Student: The target is a stress-response A/B barrel domain-containing protein from Helotiales, possibly just one domain of it: MAPILHIALYTFKSSLTATEIKESTKNMLLLKERCIHPETGKPYILSMVAGPNLVPDSPYAGGYTHALMMMFGSKADWLYYTKEDPAHTEFMRENKDWEGGCVIDIGGDEE

The starting design is a 79-residue minibinder: SLAADPNRLKLALVIELVGRYGKKLTPSRMERRFTPAFAEAFIARHGLSPEDQAAARRDFPVGREEIRQLREASDRARR

The two are predicted to dock like this:
């Protein structure tokens, strides 16, 4: 099973304070422990990091100021995360903090 | 700072790679582009503090090894 590196680039709404951004990031990082595989009963996100871009005005940053990166051990785990996992679904439904974002997935069957 | 959060170099470099290559970014391409020269250019471009420069140089090999492992696992899965 080919691993997948799941990357989201994003920017927070300008109304958020530094404290609110820190709390939002903390809640995002909790997904690593809250996303549980139904067949094993165990966490399946192999690694997860999130934080600010050191140089958000870089021409390569695309206007995004923050990123998160998640590693999945298989395409099946990645599909479960994106389509089924209730912790991720609830996170996406409740997340009102991002102004914009985009997602890139690397690896697996080669996108 | 990089000294306080070693993942920040990895995030910053991945952001620049994604911005440059977009959907064409593959594990193999990440490995080829995540070079010592790329890391030094990043350090020079962004005016990092001496502490952050040292952290970037310390943590770059770790990040490169993680990318190499991603590429190898991807290759193994396709065989």
């Amino acid at each position: 099973m080919a691993p997948i590196l799941h990357i989201a680039l994003y920017t927070f709404k300008s109304s958020l304070t530094a404290t609110e951004i820190k709390e939002s990031t903390k809640n995002m990082l909790l997904l690593k422990e809250r996303c549980i595989h139904p067949e094993t009963g165990k966490p399946y996100i192999l690694s997860m990091v999130a934080g600010p871009n050191l140089v958000p005005d870089s021409p390569y940053a695309g206007g995004y100021t923050h990123a998160l990166m998640m590693m999945f051990g298989s395409k099946a785990d990645w599909l479960y995360y994106t389509k089924e996992d209730p912790a991720h679904t609830e996170f996406m439904r409740e997340n009102k903090d991002w102004e914009g974002g985009c997602v890139i997935d690397i690896g697996g069957d080669e996108e | 700072s990089l000294a306080a959060d070693p993942n920040r170099l990895k995030l910053a470099l991945v952001i620049e790679l994604v911005g440059r290559y977009g959907k064409k970014l593959t594990p193999s391409r990440m490995e080829r582009r995540f070079t010592p020269a790329f890391a030094e250019a990043f350090i020079a471009r962004h005016g990092l503090s001496p502490e952050d420069q040292a952290a970037a140089r310390r943590d770059f090999p770790v990040g490169r090894e993680e990318i190499r492992q991603l590429r190898e696992a991807s290759d193994r899965a396709r065989r």

Where do they meet?

Tutor: On a largely hydrophobic stretch of target strands, including Leu5, Ala67, Met69, Met71 and Ile106, bordered by loops carrying Pro3, Leu54, Val55 and Tyr60. The binder covers it mainly with helices 1, 2 and 4. All structures and outcomes here are computed, and none has been measured.

Student: Round 1 changes leucine 11 to isoleucine and valine 18 to isoleucine in helix 1, and phenylalanine 42 to aspartate in helix 3. What happens?

Tutor: Predicted affinity is far lower, with no reliable pose. Originally, Leu11 nestles against target Val49, Ala50, Gly51, Ala67 and Met69, Val18 meets target Leu9 and Ile104, and Phe42 meets target Leu54. Altered branching or a charge against these nonpolar surfaces could be responsible.

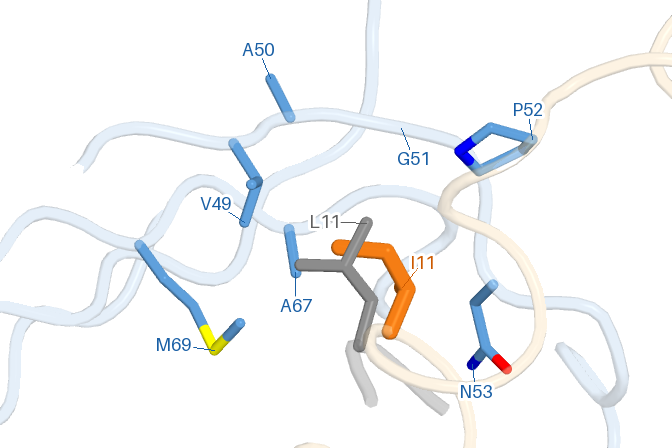
Leucine 11 to isoleucine near target Val49, Ala67 and Met69, with the old side chain gray, the new one orange and target residues blue. Each close-up shows one of several predicted models, with close polar atoms joined by dashes; the description keeps to bonds found in a majority of the models.

Student: And serine 74 to asparagine, in helix 4?

Tutor: That is expected to help, and it becomes the baseline. Serine only grazes the target, whereas asparagine hydrogen-bonds to the backbone of target Pro3 and Gly108 and rests on Gly107. The longer amide probably reaches groups that serine cannot.

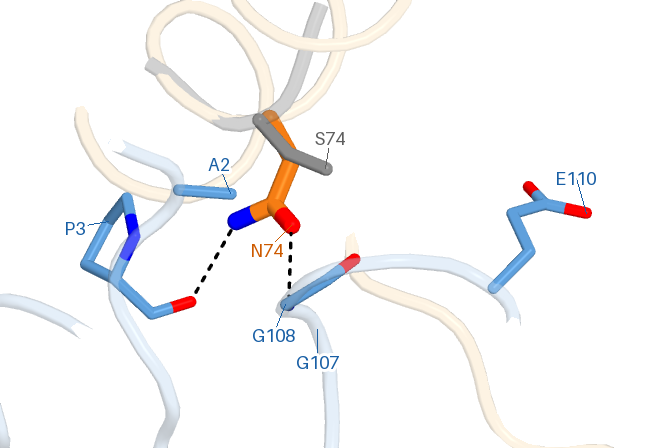
Serine 74 to asparagine beside target Pro3, Gly107 and Gly108.

Student: Round 3 combines asparagine 7 to valine in the opening loop, arginine 8 to isoleucine in helix 1, and asparagine 74 to methionine.

Tutor: The binder is much less likely to bind, by the model, and its placement becomes uncertain. Methionine cannot reproduce Asn74's hydrogen bonds. But Asn7 against target Val49 and Arg8 against Leu54 are replaced too, so the cause is unresolved.

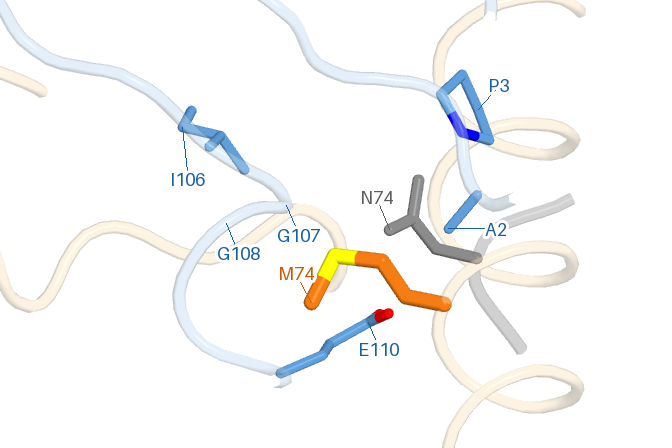
Asparagine 74 to methionine near target Pro3, Gly107 and Gly108.

Student: What about glutamate 16 to lysine and arginine 20 to tyrosine in helix 1, with arginine 78 to phenylalanine in helix 4?

Tutor: The set is predicted to be very damaging, leaving no dependable pose. In the baseline, Glu16 hydrogen-bonds to target Ser58, and both it and Arg20 lie against Tyr60. Arg78 just brushes target Glu110. Reversing the charge at 16 may disrupt that hydrogen bond.

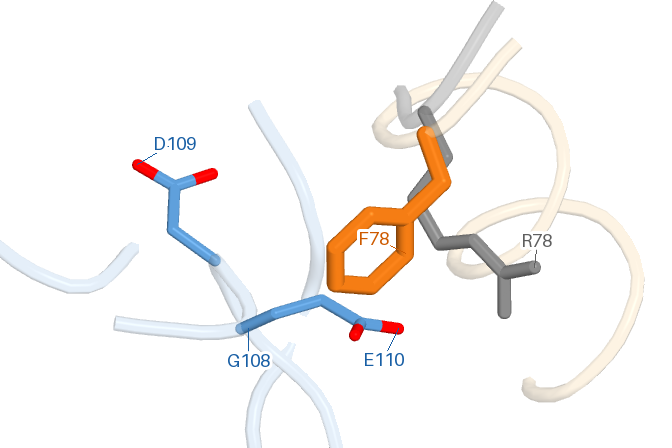
Arginine 78 to phenylalanine near target Asp109 and Glu110, with the variant laid onto the earlier pose.

Student: Round 5 pairs asparagine 7 to methionine with leucine 70 to tryptophan, in helix 4.

Tutor: The modelled interaction gets weaker. Met7 still meets target Val49. Trp70 keeps leucine's contacts with target Pro3, Leu5 and Met71, adding Ile106 and a hydrogen bond to Pro3's backbone. However, helix 1 loses contacts with target Leu54, Tyr60 and Ala61, so perhaps the large ring shifts the binder.

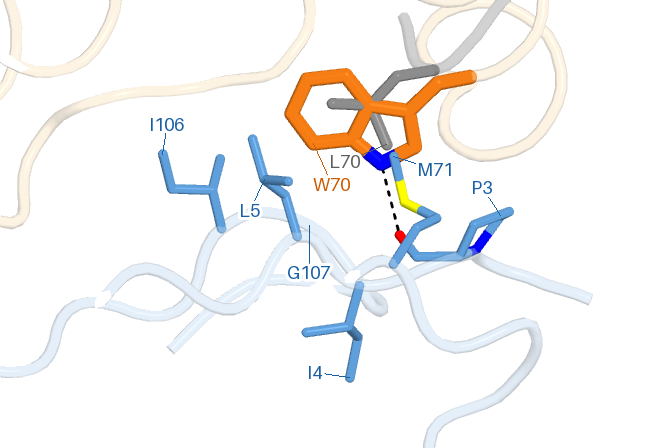
Leucine 70 to tryptophan among target Pro3, Leu5, Met71 and Ile106.

Student: How about arginine 8 to leucine, with threonine 26 to tyrosine in the loop before helix 2?

Tutor: Predicted affinity drops sharply, and the model cannot settle on a pose. Arg8 had rested on target Leu54, while Thr26 only skimmed Ile106. Such modest contacts don't explain so large a loss.

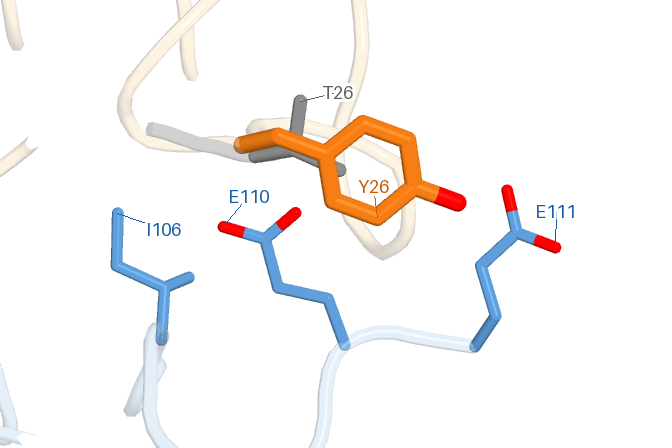
Threonine 26 to tyrosine near target Ile106, Glu110 and Glu111.

Student: Round 7 tries arginine 20 to tyrosine with arginine 45 to tyrosine, in helix 3.

Tutor: This pair is expected to hurt. Tyr20 keeps the contact with target Tyr60, but Tyr45 loses arginine's contact with Val55. Binder Ala12 gains one with target Leu54. The rings reach no new partners, though the reason for the decline is unclear.

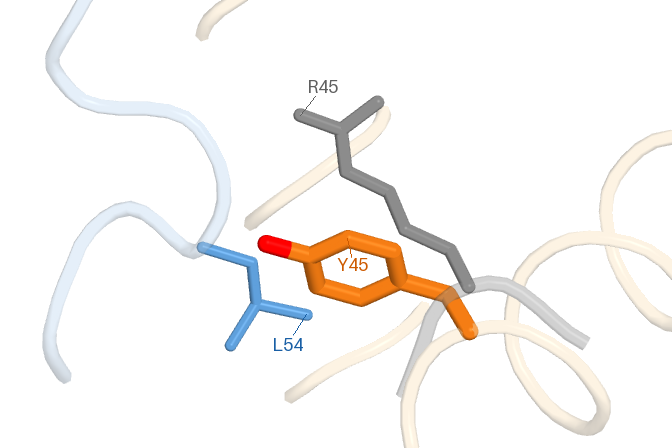
Arginine 45 to tyrosine near target Leu54, with the old binder laid onto the new pose.

Student: And arginine 8 to phenylalanine, plus proline 27 to serine in helix 2?

Tutor: Binding is less likely, by the model. Phe8 touches target Pro52 as well as Leu54. But Pro27 sat against target Ile106 and Gly107, and serine hardly reaches Ile106. Binder Met30 also loses Ile106, and Asn74 its bond to Pro3. Proline's rigid, nonpolar ring may hold this side in place.

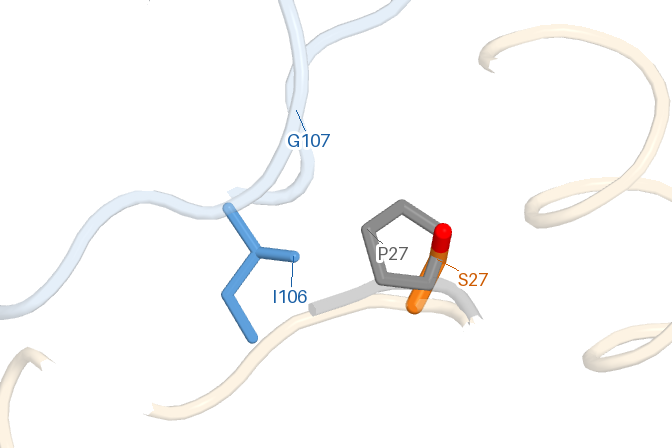
Proline 27 to serine beside target Ile106 and Gly107.

Student: Round 9 brings aspartate 5 to glutamate, in the opening loop, and phenylalanine 42 to alanine.

Tutor: The modelled interaction gets much weaker. Asp5 had no lasting contact, and glutamate merely grazes target Pro52. Phe42 covered target Leu54 and Val55, which alanine cannot reach. Losing that hydrophobic cover is a plausible cause, consistent with round 1.

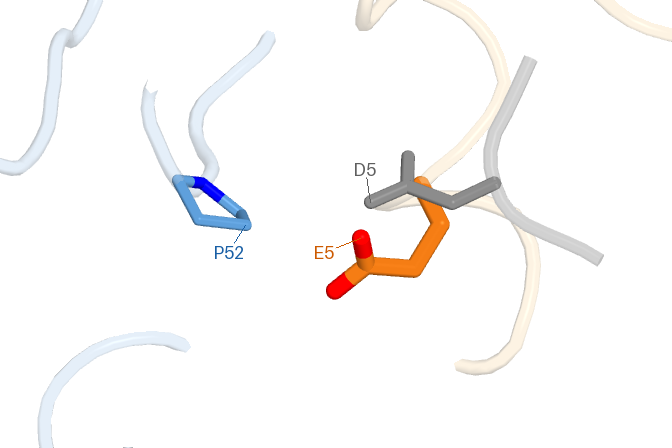
Aspartate 5 to glutamate near target Pro52.

Student: What about leucine 9 to tryptophan in helix 1, arginine 45 to serine, and leucine 70 to phenylalanine?

Tutor: Together they are predicted to be advantageous, and all enter the baseline. Position 9, previously without a steady partner, now lies on target Leu54 and Val55. Phe70 adds target Ile4 and Ile106 to leucine's contacts. Ser45 gives up Val55, and contacts with target Ile7, Leu9 and Val49 slip elsewhere. The added aromatic packing may outweigh those losses, though no mutation is isolated.

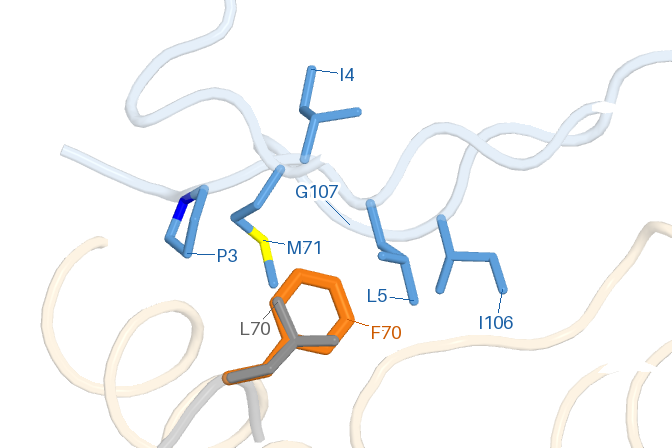
Leucine 70 to phenylalanine among target Pro3, Ile4, Leu5, Met71 and Ile106.

Student: Round 11 has lysine 10 to methionine, in helix 1, and serine 45 to arginine.

Tutor: They are predicted to be tolerated, with about the same outcome, so the baseline stays. Lys10 brushes target Val49 and Met69, methionine only Met69, and Arg45 skims Tyr60. Binder Leu11 loses target Ala50. Both mutated positions seem peripheral here.

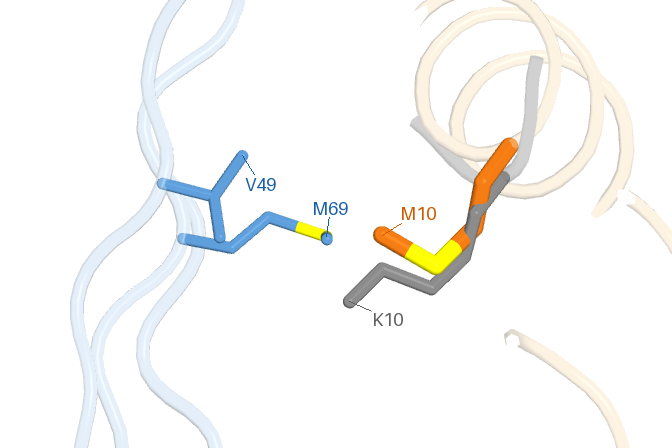
Lysine 10 to methionine near target Val49 and Met69.

Student: And leucine 11 to lysine and valine 14 to isoleucine in helix 1, with alanine 77 to leucine in helix 4?

Tutor: Predicted affinity is much lower, and no convincing pose emerges. Leu11 and Val14 both lay against target Met69, and Ala77 against Met1 and Ala2. Lysine would put a charge into Leu11's nonpolar seat, while the other mutations could crowd theirs.

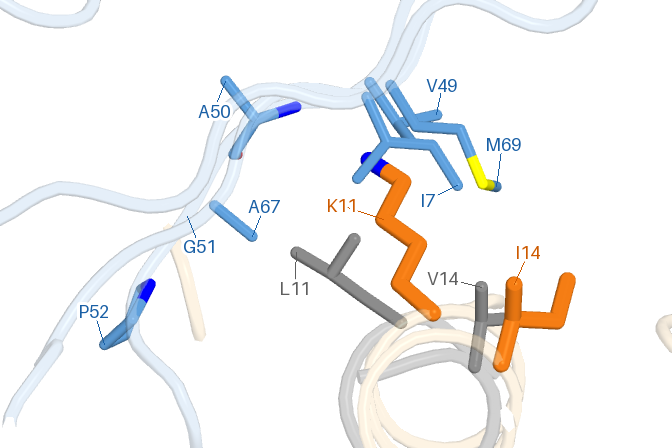
Leucine 11 to lysine and valine 14 to isoleucine near target Ile7, Ala67 and Met69, with the variant laid onto the earlier pose.

Student: Round 13 is alanine 3 to leucine, in the opening loop.

Tutor: Predicted affinity is essentially unchanged, and the baseline stands. Neither side chain holds a steady contact, although binder Leu2 now meets target Thr25. Extra hydrophobic bulk presumably offers little without a partner.

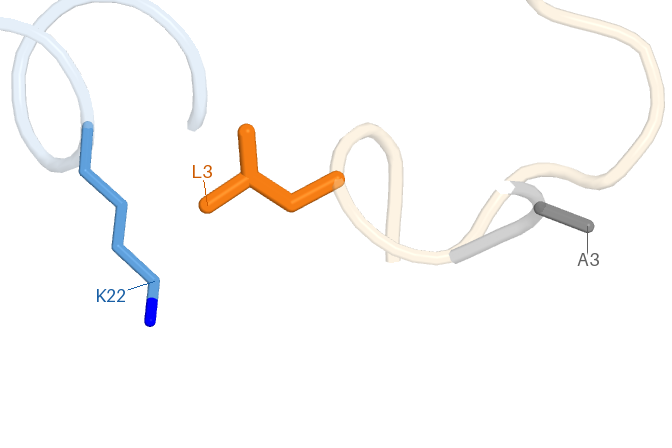
Alanine 3 to leucine with target Lys22, the old binder laid onto the new pose.

Student: How do glutamate 16 to aspartate and glycine 19 to alanine fare, both in helix 1?

Tutor: They are expected to hurt. Ala19 rests on target Tyr60, which glycine scarcely touched. Asp16, however, loses both Tyr60 and the hydrogen bond to target Ser58, and only grazes Val55. With the charge preserved, shorter reach is a likely explanation.

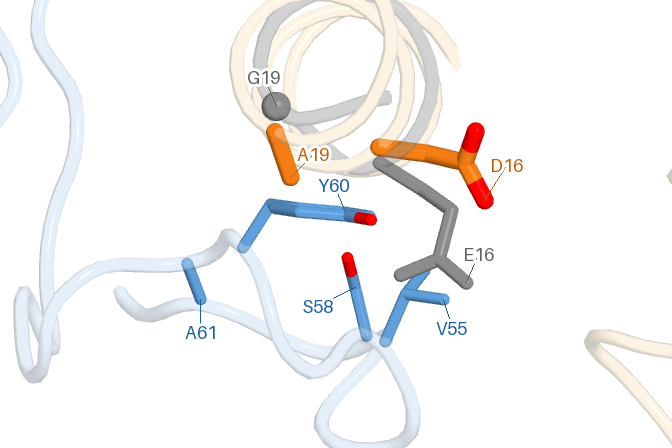
Glutamate 16 to aspartate and glycine 19 to alanine near target Val55, Ser58 and Tyr60.

Student: Round 15 tries alanine 12 to tyrosine, also in helix 1, and glycine 19 to threonine.

Tutor: The variant is far less likely to bind, by the model. Tyr12 presses on target Asn53 and Leu54, which alanine only brushed. Thr19 meets target Tyr60 and Ala61 and hydrogen-bonds to Tyr60's backbone. Yet Glu16 loses its bond to target Ser58. The added bulk may push helix 1 out of its preferred fit.

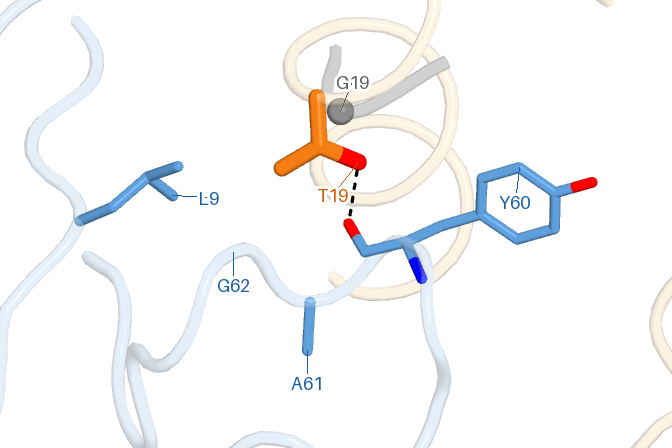
Glycine 19 to threonine beside target Tyr60, Ala61 and Gly62.

Student: And alanine 12 to serine, with glutamate 66 to methionine in helix 4?

Tutor: The modelled interaction gets stronger, and both are kept. Ser12 hydrogen-bonds to target Asn53 and the backbone of Leu54 while adding little bulk. Glu66 had no steady partner, whereas methionine lies against target Met69. Either or both could supply the gain.

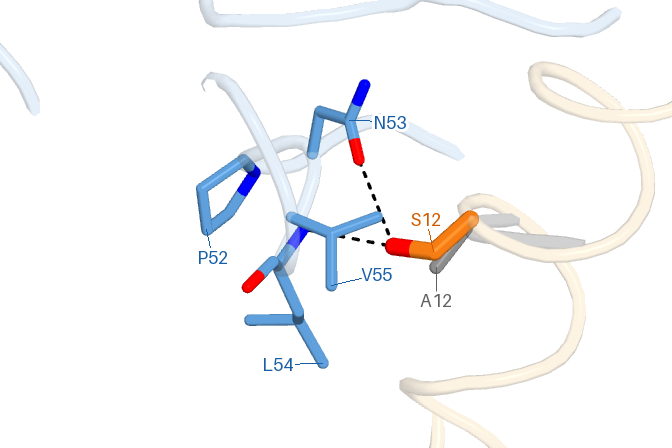
Alanine 12 to serine beside target Asn53 and Leu54.

Student: Which design is best overall?

Tutor: That one. It carries Trp9, Ser12, Ser45, Met66, Phe70 and Asn74, with a confidently modelled interface and much higher predicted affinity than the start: SLAADPNRWKLSLVIELVGRYGKKLTPSRMERRFTPAFAEAFIASHGLSPEDQAAARRDFPVGREMIRQFREANDRARR

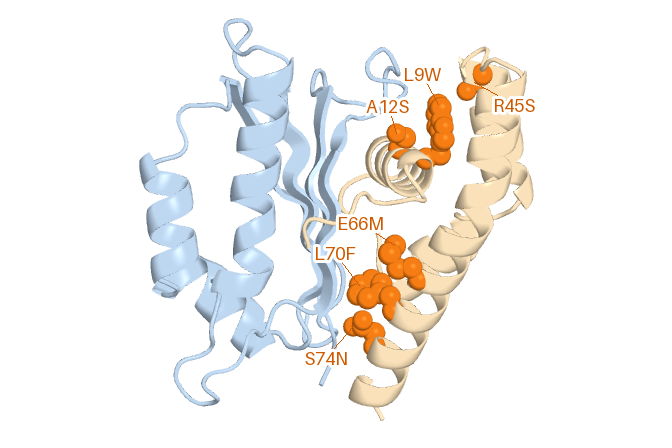
The final complex, with the target pale blue, the binder pale orange and side chains that differ from the start as orange spheres.

Student: So what does this target want from a binder?

Tutor: The predictions favor hydrophobic side chains over its strands: binder Leu11, Val14 and Met66 around target Met69, Ile15 and Val18 nearby, Pro27 and Met30 on target Ile106, and Phe70 by target Leu5 and Met71. Aromatic rings at binder 9 and 42 cover the target's Leu54 and Val55 loop.

At the edges, they favor polar groups of suitable length: binder Ser12 for target Asn53 and Leu54, Glu16 for Ser58, and Asn74 for the backbone of Pro3 and Gly108. Only Asn74's benefit is isolated.

The cautions come from combined mutations, so they are tentative. Avoid charge at binder 11, a small or charged residue at 42, bulk at 12 or 19, tryptophan at 70, and replacing Arg8, Glu16 or Pro27. Across these predictions, new contacts often fail to pay when established ones are lost.